Designing a minibinder for a Peptidase M15A domain protein

A phenylalanine on a β-strand, with a proline and a methionine nearby, marks this site on the Peptidase M15A C-terminal domain-containing protein from Rhodobacterales.

Target sequence: MFTLCQSDTAAEQGIYNLPHDADVVENLTRLCRQVLQPAIDHFDLPLFVTSGYRCPTLNTEIGGLPDSQHLRGEAADIMMGGIANDTLALWIIENTDFDELILEKFDPRCGEYGWVHVSCVAAGNRKKVSTFDGDTFHDGFHYFDLAGK

Starting 92-residue minibinder: MRRFRLGRNGNWFRVELRSPEDGEYYYLVLARVYDRDRGYFASLSQEPSESIYLNLIQRKTREEVLRYFEEEHPHLAPLVAEAFERFLREAR

Structure prediction before any mutation:
């Protein structure tokens, strides 16, 4: 859980990125228990976090949306060493009680560069799936063919 | 270096490094990106973790990973190089 509050950008900029709100800690705990740990247990691979909880200052610094679930500790941007982001995303979609998953900037011709954004909330998880090609969000799980554009 | 552990599938390792500069322990985790041409993820922390790691760097080659440590953590870099060499030897 502490790792989900760490940020290389925050350290470089001198930003204090630890939550003051018990609700944020509860949200991070739920995300770990309901989504992240099941994936770790299934794949037996290290999970790498590029971004988890973002305090308001950090969220602004990296250009995050003002209503981002990262601000509440509900979301993490992840990848898993040794498997592709689409494999990780599909397993989470089929096997966990998540709120939103976005497969971001995944292009199989470019070697799966990008990350998986996943969130979990206390009640009413939507199981909403989107794909982000770098410009546009698309409903559902899609592979992009940049050569056809 | 101590407590070197190779992941069961051979695509990642973890190791405990004692810095000769300050005597403190650092926990290195390094994994292949799923496609060898995409290289490696690495995490370095002073806090032990079992399964979730901050993604500190991603680099395409071993040499680029080692250059990062030579520039940013020079006292650990020889230990990282030794651990990486052991990984490549044992994970083949």
């Amino acid at each position: 859980m502490f790792t989900l509050c760490q940020s290389d950008t925050a350290a470089e900029q001198g930003i204090y990125n630890l939550p003051h709100d018990a609700d944020v800690v509860e949200n991070l705990t739920r995300l770990c228990r309901q989504v992240l740990q099941p994936a770790i247990d299934h794949f037996d691979l290290p999970l790498f976090v590029t971004s988890g909880y973002r305090c308001p200052t950090l969220n602004t610094e990296i250009g995050g949306l003002p209503d981002s679930q990262h601000l509440r500790g509900e979301a993490a941007d992840i990848m898993m060493g040794g498997i592709a982001n689409d494999t990780l995303a599909l397993w989470i979609i089929e096997n966990t009680d998540f709120d939103e998953l976005i497969l971001e900037k995944f292009d199989p011709r470019c070697g799966e560069y990008g990350w998986v954004h996943v969130s979990c909330v206390a009640a009413g998880n939507r199981k909403k799936v989107s794909t982000f090609d770098g410009d546009t969000f698309h409903d559902g799980f899609h592979y992009f063919d940049l050569a056809g554009k | 270096m101590r407590r070197f552990r190779l992941g069961r599938n051979g695509n990642w390792f973890r190791v405990e490094l004692r810095s000769p500069e300050d005597g403190e322990y650092y926990y290195l985790v390094l994994a292949r990106v799923y496609d060898r041409d995409r290289g490696y993820f690495a995490s370095l922390s002073q806090e032990p973790s079992e399964s979730i790691y901050l993604n500190l760097i991603q680099r395409k080659t071993r040499e680029e990973v080692l250059r990062y440590f030579e520039e940013e953590h020079p006292h650990l870099a020889p230990l990282v190089a030794e651990a990486f060499e052991r990984f490549l030897r044992e994970a083949r």

That phenylalanine is target F48. Below, target residues are labelled as such, and all others belong to the binder. Every structure and outcome here is a computed prediction, with no measurement behind it. Each candidate is made from, and compared with, the working design, meaning the best so far.

1. Problem: Loop residue R8 forms a salt bridge with target D44, and A42 on strand 4 grazes target F48. What does R8→Y/A42→I do? Solution: The pair is predicted to be deleterious and is dropped. Y8 only brushes target D44, and I42 gains no real packing, so the lost charge pairing is the likely cost.

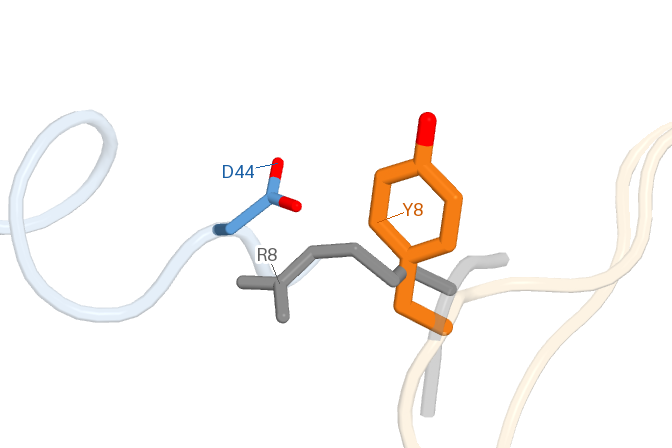
R8→Y beside target D44, with the old side chain gray, the new one orange and the target blue. Each close-up shows one of several predicted models, with close polar atoms joined by dashes; a bond that most other predictions lack is treated as absent in the text.

2. Problem: Loop residue R38 skims target R109 and G111, and S43 on strand 4 skims target F48. Loop residue N55 rests on that ring and shares a backbone hydrogen bond with target V49. How does R38→E/S43→N/N55→G fare? Solution: Predicted binding is weaker, so the working design stays. The binder sits differently, with N43 against target F48 but E38 and G55 disengaged. Flexible glycine may loosen the backbone pairing.

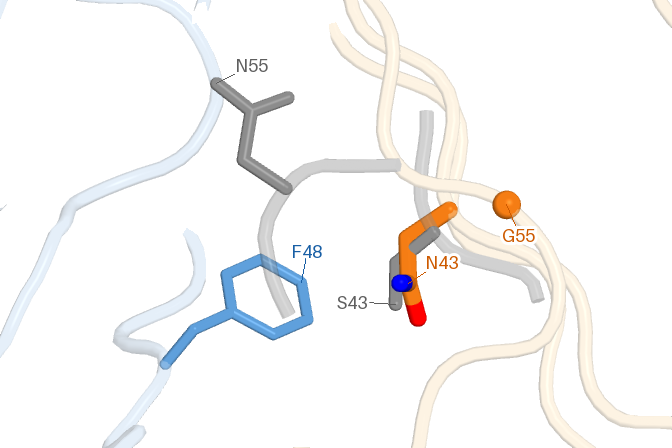
N55→G/S43→N near target F48, with the two binders overlaid.

3. Problem: R8 pairs with target D44, A31 on strand 3 meets target F48 and G81, and loop residue Y34 lies against target I83 and A84. What follows from R8→E/A31→V/Y34→P? Solution: This candidate is far inferior by the score and is discarded. It cannot be placed reliably. Glutamate may repel target D44, and proline removes an aromatic ring, but neither effect is isolated.

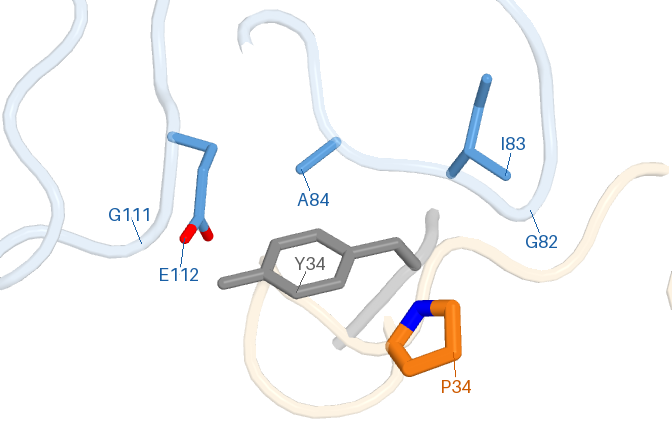
Y34→P overlaid on the earlier pose, near target I83, A84 and E112.

4. Problem: Loop residue S51 touches target I40 and bonds backbone to backbone with target L47. What is the effect of S51→G? Solution: The modelled interface improves, and G51 enters the working design. The backbone bond survives while the packing disappears, so contacts alone do not explain the gain. Perhaps glycine lets the loop bend with less strain.

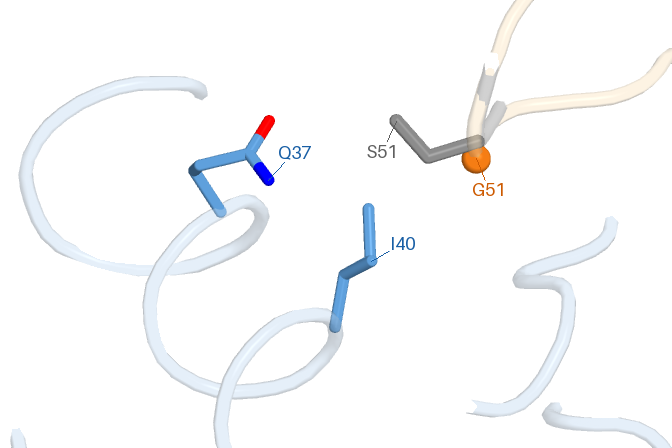
S51→G beside target Q37 and I40.

5. Problem: Loop residue V33 lightly contacts target M80, G82 and I83. What does V33→S do? Solution: It is predicted to be about neutral and is not adopted. S33 grazes target G82, and N11 loses its packing there. The valine probably contributes little.

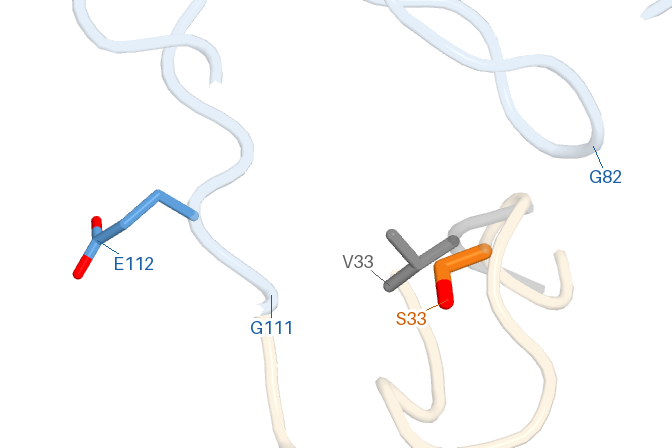
V33→S near target G82, G111 and E112.

6. Problem: N55 engages target F48 and V49, while its loop neighbour L56 just reaches target D8. How does N55→T/L56→S compare? Solution: Predicted binding is much weaker, and both are rejected. No dependable binding arrangement emerges. β-branched threonine might disturb the backbone pairing, though losing the leucine could also matter.

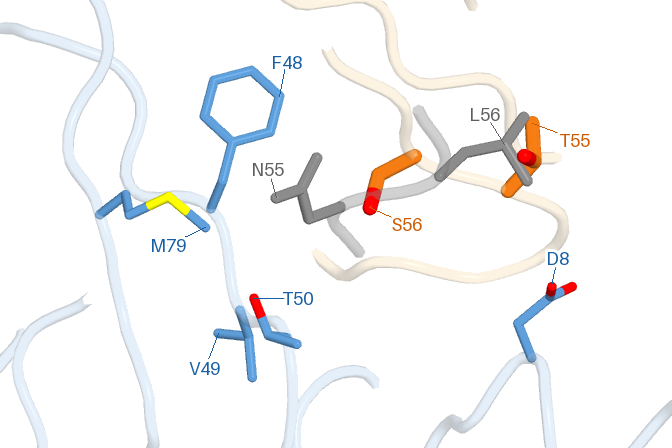
N55→T/L56→S overlaid on the earlier pose, near target D8, F48 and V49.

7. Problem: In the same loop, I52 nestles against target T3, L36 and I40. Y53 covers target P46 and F48 and pairs with the backbone of target L47 and V49, while N55 engages target F48 and V49. What comes of I52→G/Y53→P/N55→I? Solution: The modelled interface deteriorates sharply, and nothing is kept. The binder shifts, and all three positions lose stable contact. Plausibly, glycine removes a hydrophobic anchor while proline, lacking an amide hydrogen, interrupts the pairing.

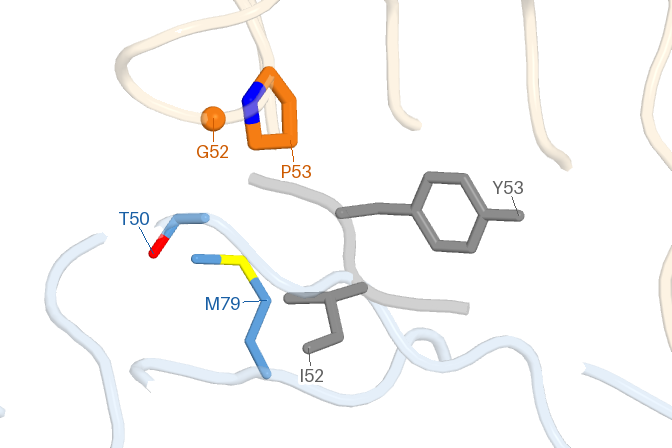
Y53→P/I52→G near target T50 and M79, with the two binders overlaid.

8. Problem: R32 on strand 3 makes a backbone bond with target G82, and Y53 runs along target P46 through V49. What about R32→Q/Y53→H? Solution: The score is essentially unchanged, so the working design stands. Both new residues preserve the old contacts, and I52 adds packing against target L47. Backbone bonds can survive a side-chain swap, and histidine's flat ring apparently stands in for tyrosine's.

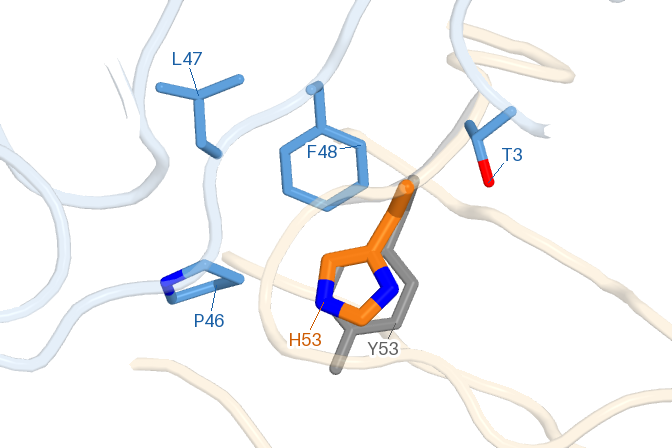
Y53→H beside target P46, L47 and F48.

9. Problem: F41 on strand 4 presses against target F48, M79 and G81, and L56 brushes target D8. How does F41→G/L56→A fare? Solution: It is inferior by the score and is set aside. G41 retains only faint contact, although A56 reaches target F48 and bonds with the backbone of target V49. Other contacts rearrange, with I52 losing target T3 and L36. The gains seemingly cannot repay the missing aromatic ring.

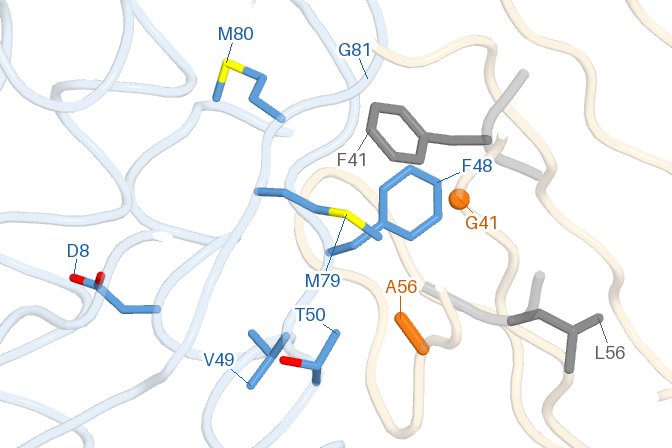
F41→G/L56→A near target F48, V49, M79 and G81.

10. Problem: Among loop residues, D35 shares a backbone bond with target G82, I52 contacts target T3, L36 and I40, and H73 has no lasting target partner. What does D35→E/I52→R/H73→P do? Solution: The set is predicted to be strongly deleterious and is dropped. Its placement is uncertain. Charged arginine in a hydrophobic patch is a likely cause, though proline could also disturb the fold.

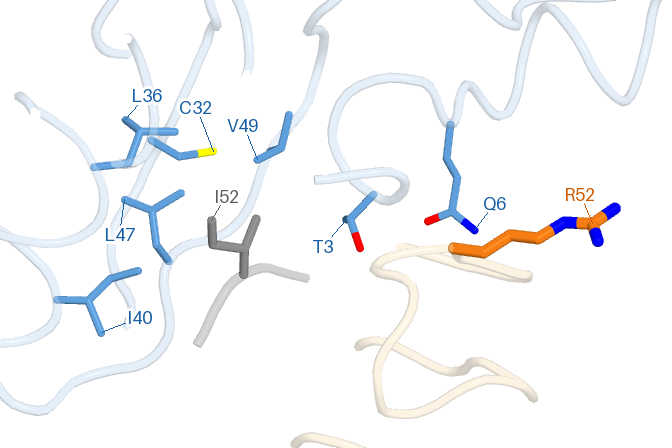
I52→R overlaid on the earlier pose, among target L36, I40, L47 and V49.

11. Problem: W12 on strand 2 leans on target P46, which Y53 also covers, along with target F48. What follows from W12→M/Y53→V? Solution: Much weaker predicted binding rules this candidate out. No trustworthy complex is obtained. Since histidine is tolerated at position 53, flat rings may matter here, but the two losses cannot be separated.

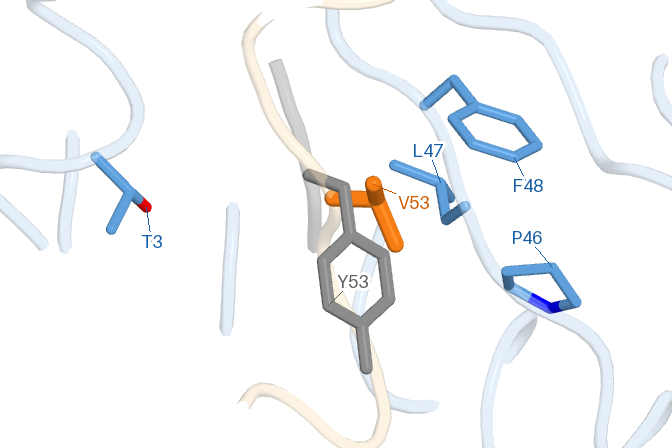
Y53→V beside target P46, L47 and F48.

12. Problem: R8 pairs with target D44, and V29 on strand 3 skims target P46 and F48. Y34 lies on target I83 and A84 and bonds to the backbone of target E112. How does R8→V/V29→S/Y34→V compare? Solution: By the score it is far inferior, leaving the working design unchanged. The binder finds no convincing position, perhaps because a salt bridge and aromatic packing are removed together.

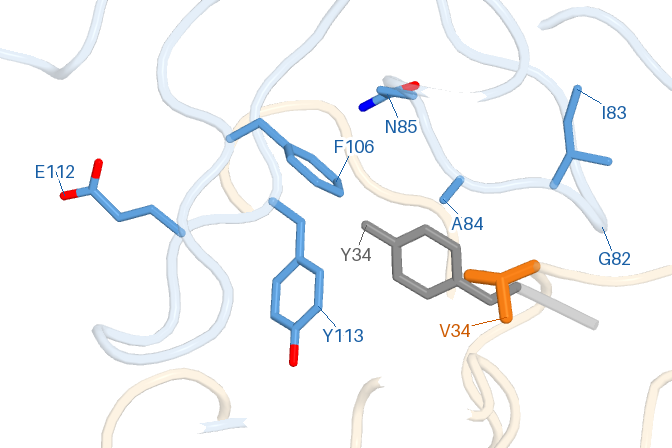
Y34→V near target I83, A84 and E112.

13. Problem: V33 grazes target M80, G82 and I83, loop residue L54 rests on target Q6, and L56 brushes target D8. What comes of V33→S/L54→V/L56→M? Solution: Predicted binding is stronger, and all three are carried forward. S33 hydrogen-bonds to target E112, V54 meets target T3 and Q6, and M56 reaches target F48. R8 and W12 add bonds to target D44, while some contacts go, including R32's bond to target G82. Because V33→S alone is neutral, the gain probably needs the added packing at 54 or 56, or the combination.

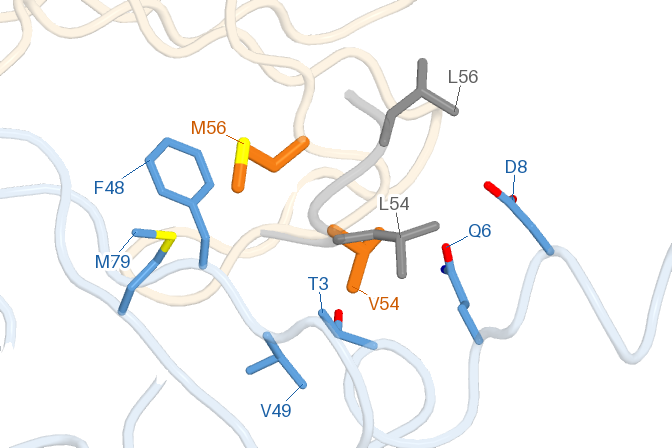
L54→V/L56→M near target T3, Q6 and F48.

14. Problem: V29 now sits against target P46, and Y34 spreads across target G82, I83, A84 and E112. What does V29→T/Y34→N do? Solution: The modelled interface deteriorates greatly, and neither is kept. T29 moves to target F48, N34 retains only target I83 and A84, and R8 loses its backbone bond to target D44. Asparagine is probably too small to cover the tyrosine's patch, and polarity at 29 may add to the cost.

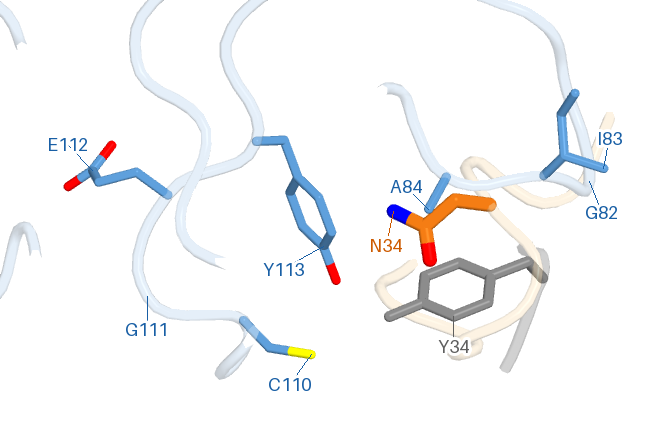
Y34→N near target G82, I83, A84 and E112.

15. Problem: V29 touches target P46, and loop residue R36 makes no consistent target contact. How does V29→L/R36→P fare? Solution: The pair is predicted to be beneficial and joins the working design. L29 spans target P46 and F48, and N11 gains target L45, while A31 and S43 shed some packing. Leucine's longer reach is a plausible reason, but P36, though uninvolved at the interface, may stiffen its loop.

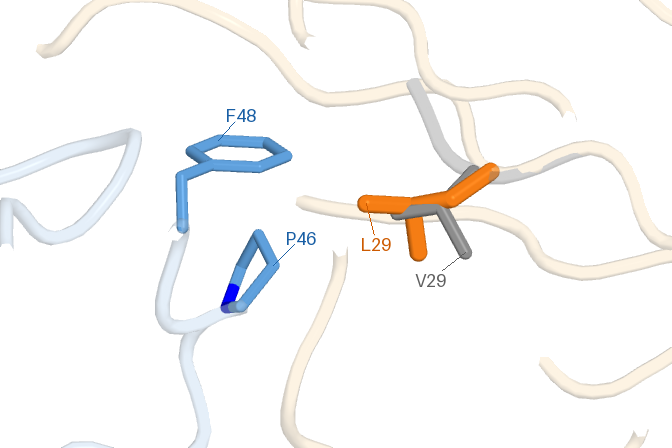
V29→L beside target P46 and F48.

The best design is candidate 15, which carries V29→L/V33→S/R36→P/S51→G/L54→V/L56→M. It is far superior to the start by the score, and its interface is predicted with confidence.

Final sequence: MRRFRLGRNGNWFRVELRSPEDGEYYYLLLARSYDPDRGYFASLSQEPSEGIYVNMIQRKTREEVLRYFEEEHPHLAPLVAEAFERFLREAR

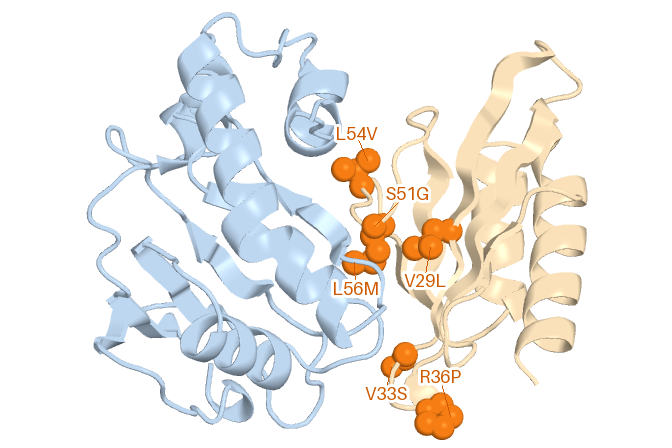
The final complex, with the target pale blue, the binder pale orange and the substituted side chains as orange spheres.

The predictions favor a binder that surrounds target P46 and F48 with aromatic and hydrophobic side chains: W12, L29, F41, M56 and a ring at 53, where histidine also appears acceptable. G51 and Y53 pair with the target backbone, while I52 fills the nonpolar patch around target L36 and I40. At the edges, the models prefer positive R8 opposite target D44 and broad, aromatic Y34 over target I83 and A84, and they accommodate small, polar S33 beside target E112. They disfavor charge or glycine at 52, proline at 53, stripping the aromatic rings, polar residues at 29, and replacing R8 or N55, although each of these warnings rests on substitutions made in combination.